A nanobody against a Lentisphaerota acylphosphatase

The target was an acylphosphatase from Lentisphaerota, a member of a family of small enzymes that hydrolyze acyl phosphates. The site lay along a loop near its C-terminus and the neighboring β-strands.

Target sequence: MSDIARCVRVHGRVTGVGFRYATLRQAGPYGTLKGYVRNVDSFTVECLLQGETGEVQAMVAWLRQGPPSARVTDFQVAEMPLDPELPTFQMTF

Starting nanobody (VHH, 119 residues): QVQLVESGGGLVQAGGSLRLSCTASGRTDGITLAAWFRQAPGKEREFLATVVWRNGKAYYMDSVKGRFTISRDKGKNTVYLQMDSLKPEDTAVYYCTALRRTGTRTYYWGQGTQVTVSS

The two are predicted to dock like this:
Amino acid sequence: MSDIARCVRVHGRVTGVGFRYATLRQAGPYGTLKGYVRNVDSFTVECLLQGETGEVQAMVAWLRQGPPSARVTDFQVAEMPLDPELPTFQMTF
Amino acid sequence: QVQLVESGGGLVQAGGSLRLSCTASGRTDGITLAAWFRQAPGKEREFLATVVWRNGKAYYMDSVKGRFTISRDKGKNTVYLQMDSLKPEDTAVYYCTALRRTGTRTYYWGQGTQVTVSS
């Protein structure tokens, strides 16, 4: 099994700048991704990514910078347990 | 709301076996998944294995596949990790985690149990 799961938290000017929508758009070409992107608070976006190793790693790399409208000041990534019941990647609250 | 307590750690020689237990108490309705992680000194926490609560299906990382077995007992609210063919590099604090889903996702973590494998 080549699937991995990662929880990414990005901090900074990352809410109200289209971050979640940009993340969804970036994820669109990937066929295996499950999980979500959401605002945690005014300064924090959380993204749970599960899927094929290359797809997850590509998304983690993109999240370090985010869309041009964002300013990421801190970036945390944690390994998460695989959850076979995660839905297809989506925006959540 | 959910408390997880690991037990079964200790000192064992290479090639030996240990069985870890993790018992959940409190608001245990809604647990959907349990897992084991470990953290060796100076290293990041490493995911090892997960078990789906409702059907007992298990998934393993390659580093432990074939040597470790995760299982659960729903009646006792307990998840187990059977560790066989232990190596010195398995020395770490072992943590259990459980996912409770009741509209939101909440992960609960135990305090950990030390496993030391001597050569």

All structures and binding effects here were computed, and however reasonable they look, none was measured. Numbering runs sequentially along each chain, not by an antibody scheme.

The starting nanobody cradled the target's E79–L86 stretch. Binder residues L33 and A35 in CDR1, framework F37 and F47, and Y107 in CDR3 surrounded target P81, while CDR2 followed target L82, P84 and E85. Each design was built on the best so far, called the baseline, and compared with it. Every swap refers to a binder residue.

1. The first design carried T104→E and R105→Y in CDR3, and predicted affinity was essentially unchanged. Neither residue at 104 held a steady contact. R105 had rested against target Y36 and L86 and formed a salt bridge with D83; tyrosine kept only the Y36 contact. The bridge therefore seemed dispensable, unless the other swap compensated. The starting sequence remained the baseline.

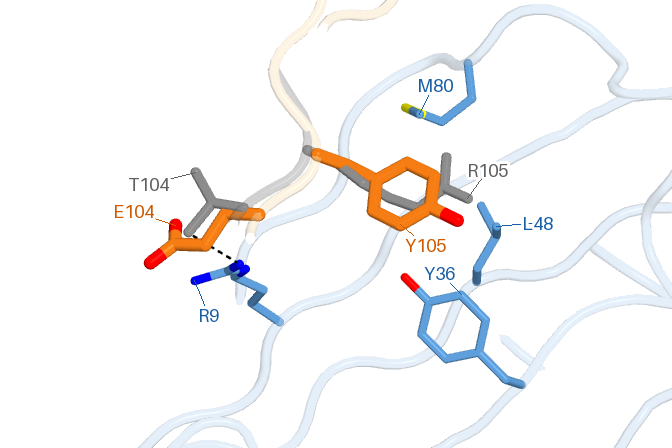
R105→Y and T104→E near target R9, Y36, L48 and M80, with old side chains gray, new ones orange and target residues blue. These views use one predicted model apiece and draw its polar contacts as dashes; the description keeps to bonds found in a majority of the models.

2. A35→W in CDR1 and Y59→V in CDR2 were predicted to destabilize the complex severely. A35 had sat against target P81, and Y59 against M1 and P84. The variant could not be placed reliably, so its contacts were unknown. Tryptophan may have been too large for the space beside P81, or valine too short to replace the ring.

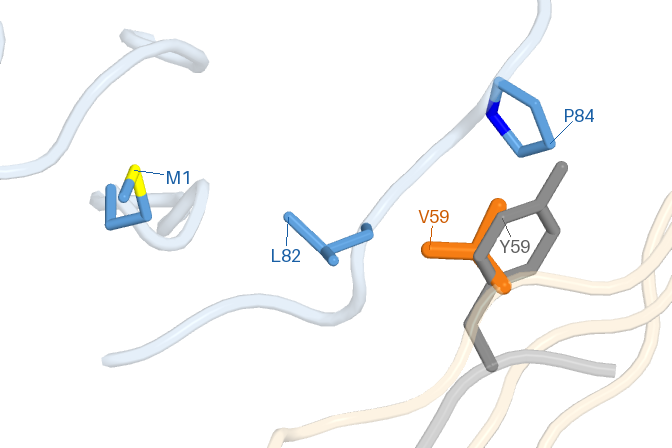
Y59→V beside target M1, L82 and P84.

3. With V52→T in CDR2 and Y107→G in CDR3, predicted affinity fell. V52 had touched target P84, and Y107 had covered M80 and P81. No trustworthy binding mode emerged. Both swaps plausibly weakened nonpolar contact, one by replacing a methyl with a hydroxyl and the other by deleting the side chain.

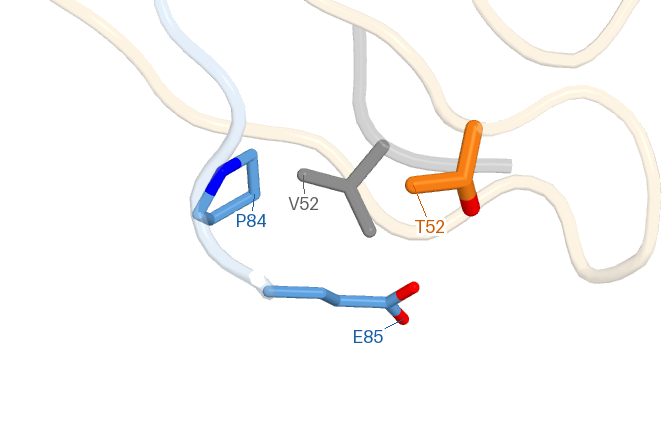
V52→T beside target P84 and E85.

4. Pairing R54→T in CDR2 with Y107→H in CDR3 had a strongly negative predicted effect. Threonine could not reproduce the salt bridge from R54 to target E85, and histidine offered a smaller, more polar ring to target M80 and P81. Either could have mattered, but the modelled arrangement was too uncertain to tell.

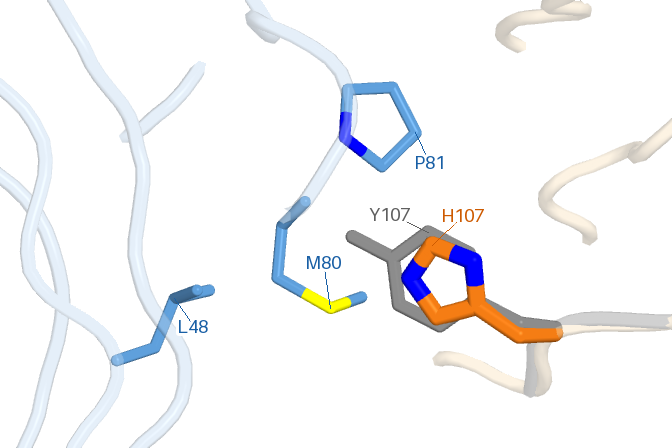
Y107→H overlaid near target L48, M80 and P81.

5. T97→H and R105→K, both in CDR3, were predicted to diminish binding greatly. T97 had only grazed target P81, whereas R105 had reached Y36, D83 and L86. The new complex was poorly defined. Since design 1 had tolerated losing the arginine, crowding by histidine near P81 was a reasonable suspect, though it was not tested alone.

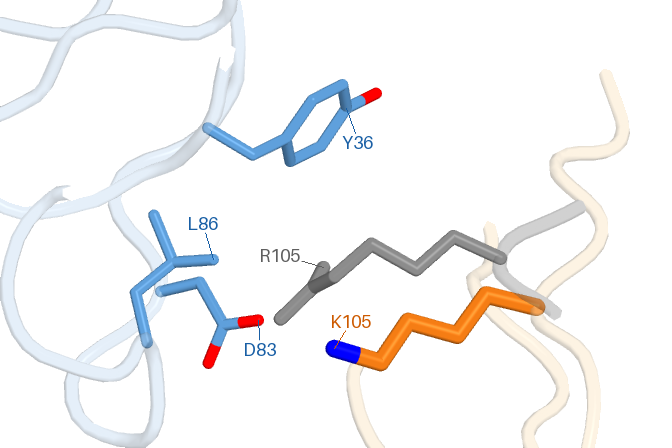
R105→K overlaid near target Y36, D83 and L86.

6. Predicted affinity was much lower with L33→K in CDR1 and R54→P in CDR2. L33 had lain against target P81 and D83, and R54 had paired with E85. No dependable placement was found. Lysine may have brought charge into a spot suited to leucine, while proline removed the partner for E85 and constrained the CDR2 backbone.

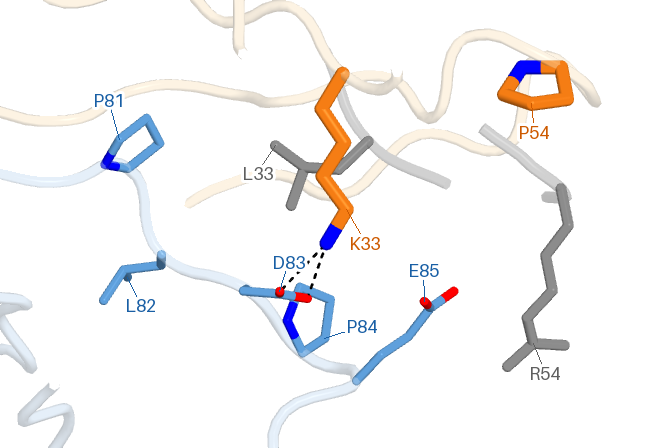
L33→K and R54→P along target P81 through E85.

7. This design combined Y59→H in CDR2 with L99→Y in CDR3, and predicted affinity fell sharply. Y59 had contacted target M1 and P84, and L99 had brushed D83. A rigid aromatic ring at 99 might have fitted poorly, but with the variant's position unresolved, the contacts could not separate the swaps.

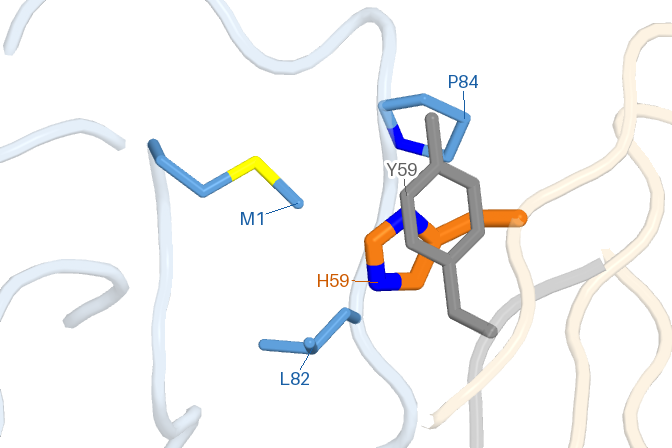
Y59→H beside target M1, L82 and P84.

8. T50→W and R54→K in CDR2 were predicted to destabilize the complex substantially. T50 had both touched target L82 and hydrogen-bonded to its backbone, a close fit that tryptophan was unlikely to preserve. Lysine retained the charge of R54 but had less reach toward target E85. These remained inferences, as the variant had no convincing docked structure.

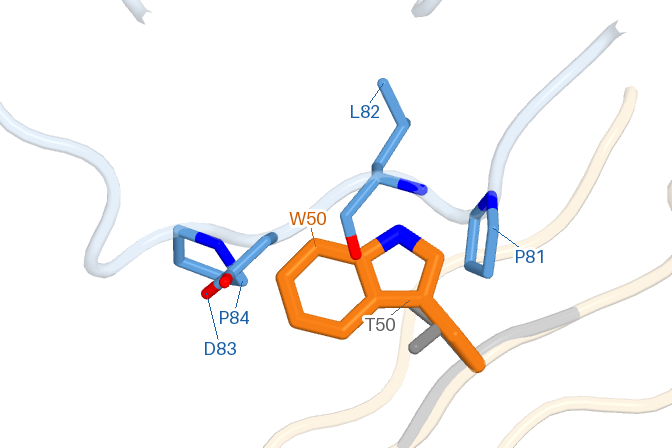
T50→W overlaid near target P81, L82, D83 and P84.

9. For L99→M and T104→R in CDR3, the predicted effect was positive. Methionine skimmed target D83 much as leucine had. R104 lay against target R38, where threonine had made no lasting contact. Arginines can stack despite their like charges, so the added contact may have outweighed the repulsion, although neither swap was isolated. Both were carried into a new baseline.

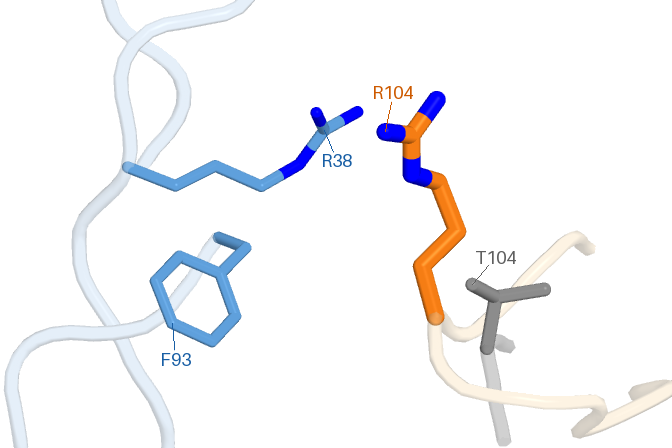
T104→R near target R38 and F93.

10. K57→R and Y59→H in CDR2, together with R101→K and Y107→L in CDR3, were predicted to boost binding. R57 reached target P84, which lysine had not, and H59 met L82 where tyrosine had met P84. L107 kept the contacts with target M80 and P81, and position 101 stayed unengaged.

Elsewhere, binder R45 gained a salt bridge with target E79, and binder V52 and N55 engaged E85. Binder F47 lost its backbone hydrogen bond to target E79, F37 left M80, and R105 left L86. Better coverage of the acidic residues may have explained the gain. Y59→H, also present in design 7, was evidently acceptable in this setting. All four swaps entered the baseline.

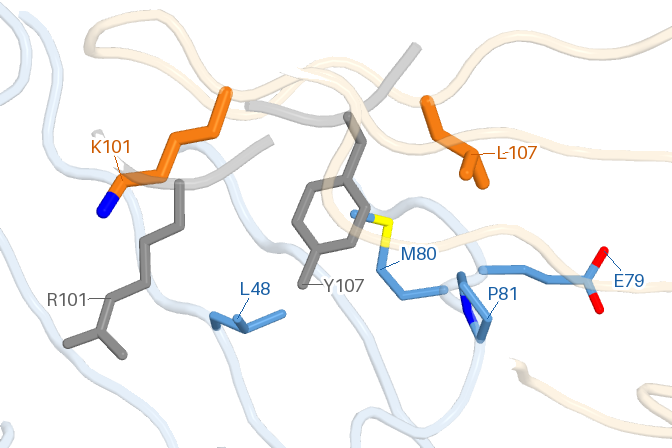
Y107→L and R101→K, with target L48, E79, M80 and P81.

11. After R105→P and L107→Y in CDR3, predicted affinity dropped steeply. In the baseline, R105 leaned on target Y36 and hydrogen-bonded to it; proline hardly reached it. Tyrosine still covered target M80 and P81, but binder T50, N55 and R57 lost contacts with target L82, E85 and P84, respectively. The CDR3 changes seemed to have loosened CDR2 as well.

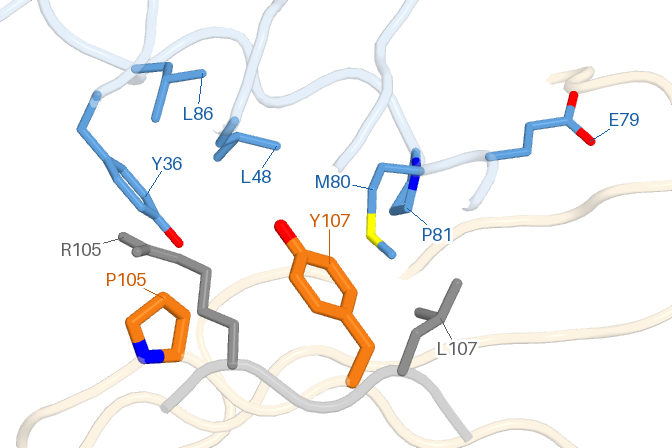
L107→Y and R105→P near target Y36, M80, P81 and L86.

12. L33→I in CDR1, with M99→L, G103→R and L107→Y in CDR3, gave lower predicted affinity. I33 and Y107 preserved their predecessors' contacts. L99 gave up the contact methionine now made with target M80, and R103 found no partner where glycine had grazed target R38. Binder R105 regained its bridge to target D83, which apparently did not offset losing the R45, N55 and R57 contacts acquired in design 10.

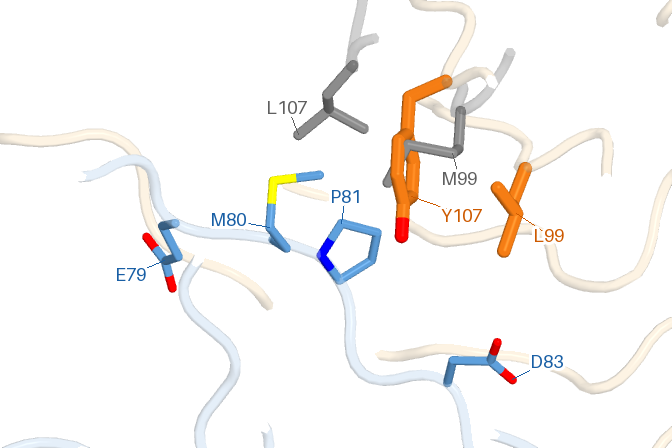
L107→Y and M99→L beside target E79, M80, P81 and D83.

13. The predicted effect of L33→T in CDR1 and T50→G in CDR2 was strongly negative. The swaps shortened the side chain facing target P81 and D83 and removed the hydroxyl that had bonded to the target L82 backbone. The variant's orientation was uncertain, but alongside design 8 the result suggested that position 50 needed a small polar side chain.

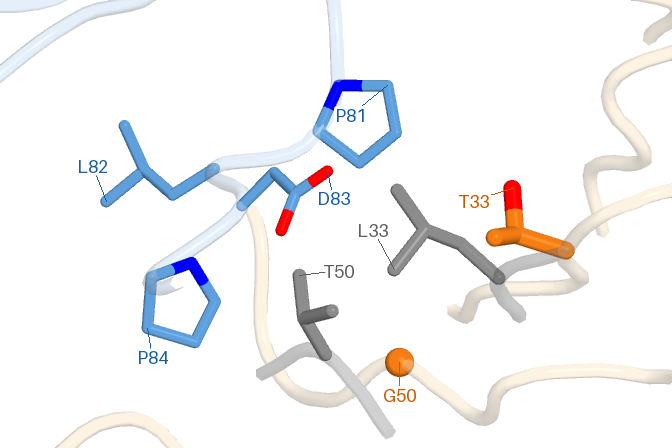
T50→G and L33→T along target P81 through P84.

14. M99→T and L107→I in CDR3 were predicted to diminish binding. Threonine lost methionine's contact with target M80 and only brushed P81, while isoleucine kept leucine's partners. Binder R104 settled against target R38, but T50 and R57 lost nonpolar contacts with target L82 and P84. As in design 12, a shorter residue at 99 may have lacked the reach for M80.

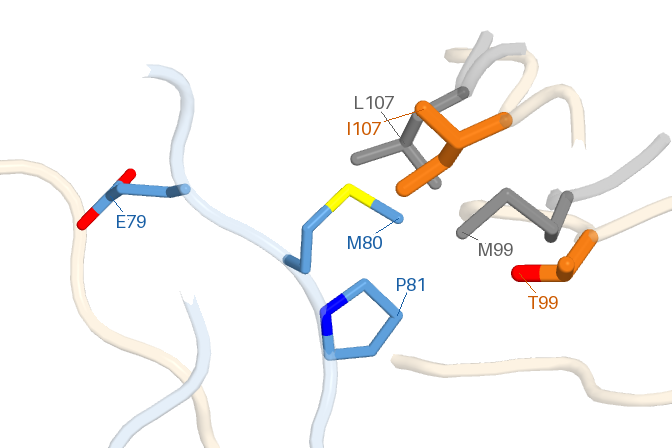
L107→I and M99→T beside target E79, M80 and P81.

15. Predicted affinity was far lower for L33→Y in CDR1 combined with G103→V, R104→V and L107→M in CDR3. L33 and L107 had flanked target P81, G103 had grazed R38, and R104 had sat near the like charges of R9 and R38. Any relief of that repulsion was evidently insufficient. Without a credible bound structure, the loss could not be assigned to one swap.

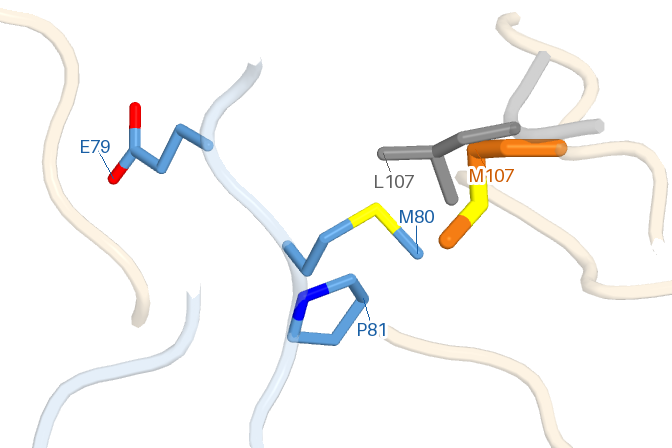
L107→M beside target E79, M80 and P81.

16. G103→P and R105→I in CDR3 were predicted to stabilize the complex greatly. R105 had engaged only target Y36. Isoleucine nestled among target C7, Y36, E46, L48 and M80, with backbone hydrogen bonds to R9 and E46. Position 103 went from grazing target R38 to a backbone hydrogen bond with it, and binder K101 made one too. Binder R57 gained a salt bridge with target E85, and R104 was no longer close to R38.

A branched hydrocarbon probably suited this largely nonpolar pocket, while proline may have held the loop in a favorable shape. Their contributions were not separated, and both joined the baseline.

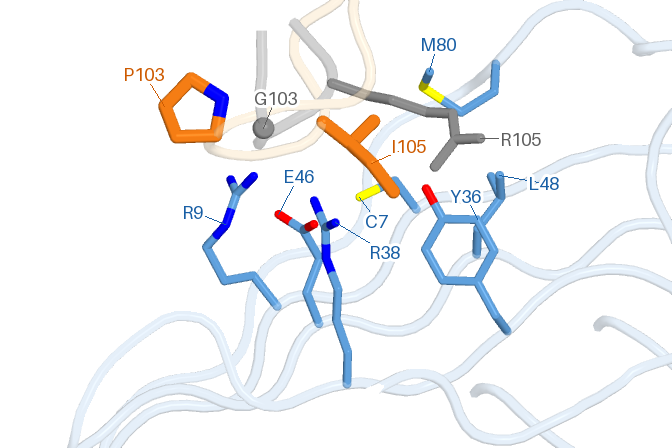
R105→I and G103→P among target C7, R9, Y36, R38, E46, L48 and M80.

17. With R57→L in CDR2 and R104→P in CDR3, predicted affinity fell a long way. Leucine lost arginine's contacts with target P84 and E85, including the salt bridge. P104 removed a like charge near target R9 but made no contact, and the backbone bonds from binder K101 and P103 to target R38 disappeared. Consecutive prolines may have distorted the loop.

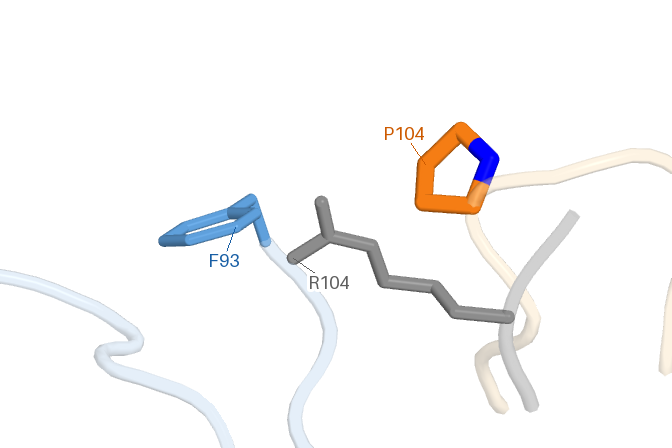
R104→P with target F93, the old binder overlaid on the new pose.

18. R57→K in CDR2, plus P103→G, R104→D and I105→R in CDR3, had a large negative predicted effect. K57 kept target P84 but lost E85. D104 replaced the repulsion near target R9 with a backbone hydrogen bond, yet G103 and R105 made no steady contacts, and binder K101 lost its links to target R38 and D83. Vacating the pocket and freeing the loop probably cost far more than the new bond returned.

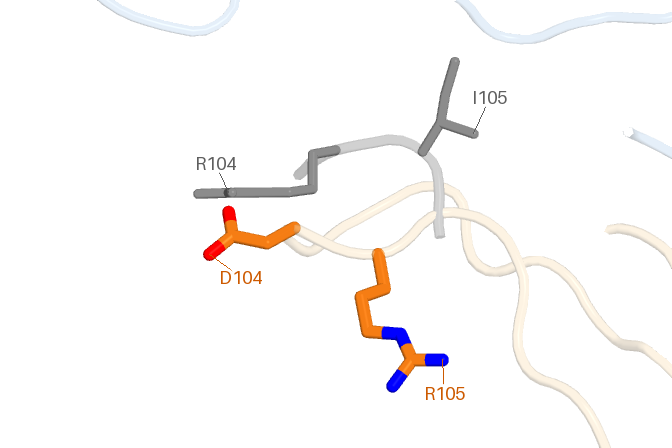
I105→R and R104→D, with no target residue close enough to be drawn.

19. L33→Y in CDR1 and L107→E in CDR3 were predicted to diminish binding markedly. L33 had rested on target D83, and L107 on M80 and P81. The variant had no well-defined placement. Tyrosine may have crowded the target loop, while glutamate would have put a negative charge on a nonpolar patch next to target E79.

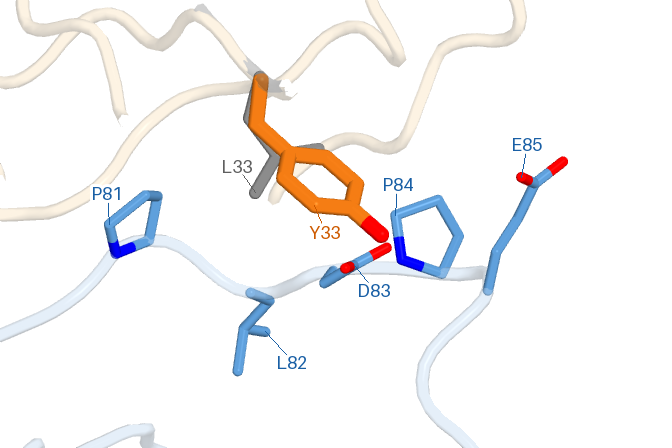
L33→Y overlaid along target P81 through E85.

Design 16 was the best overall, with a confidently modelled interface and much higher predicted affinity than the start. It retained K57→R, Y59→H, L99→M, R101→K, G103→P, T104→R, R105→I and Y107→L.

Final sequence: QVQLVESGGGLVQAGGSLRLSCTASGRTDGITLAAWFRQAPGKEREFLATVVWRNGRAHYMDSVKGRFTISRDKGKNTVYLQMDSLKPEDTAVYYCTAMRKTPRITLYWGQGTQVTVSS

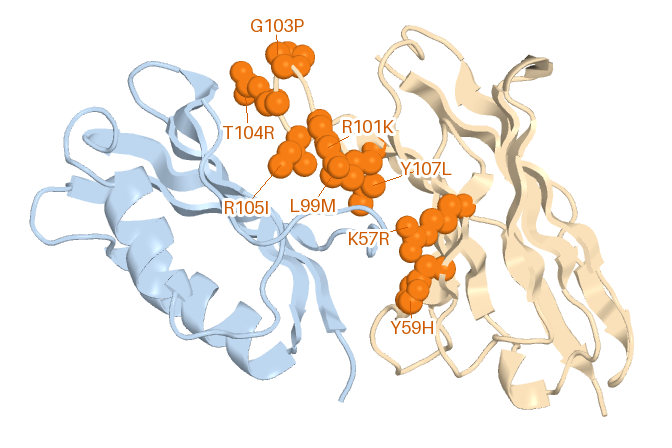
The whole final complex, with the target pale blue, the binder pale orange and side chains that differ from the start as orange spheres.

The predictions favored a binder that gripped both the target loop and the adjoining strands. On the strands, they favored isoleucine at binder position 105 in the pocket around target C7, Y36, L48 and M80, with proline at 103 and backbone hydrogen bonds to target R9, R38 and E46. Along target M80–L82, they favored close nonpolar cover from binder A35, F37, F47, M99 and L107, with L33 beside target D83 and the small T50 bonding to the L82 backbone. The target's acidic residues were best met by positive or polar partners: binder R45 for E79, K101 for D83, and R54, N55 and R57 for E85.

The predictions argued against bulky rings at binder positions 33, 35 and 50, glycine or polar replacements at 107, and giving up the arginines facing target E85. Removing the like charge at binder 104 never produced a predicted gain. Because every design combined swaps, these preferences were better supported as a set than one position at a time.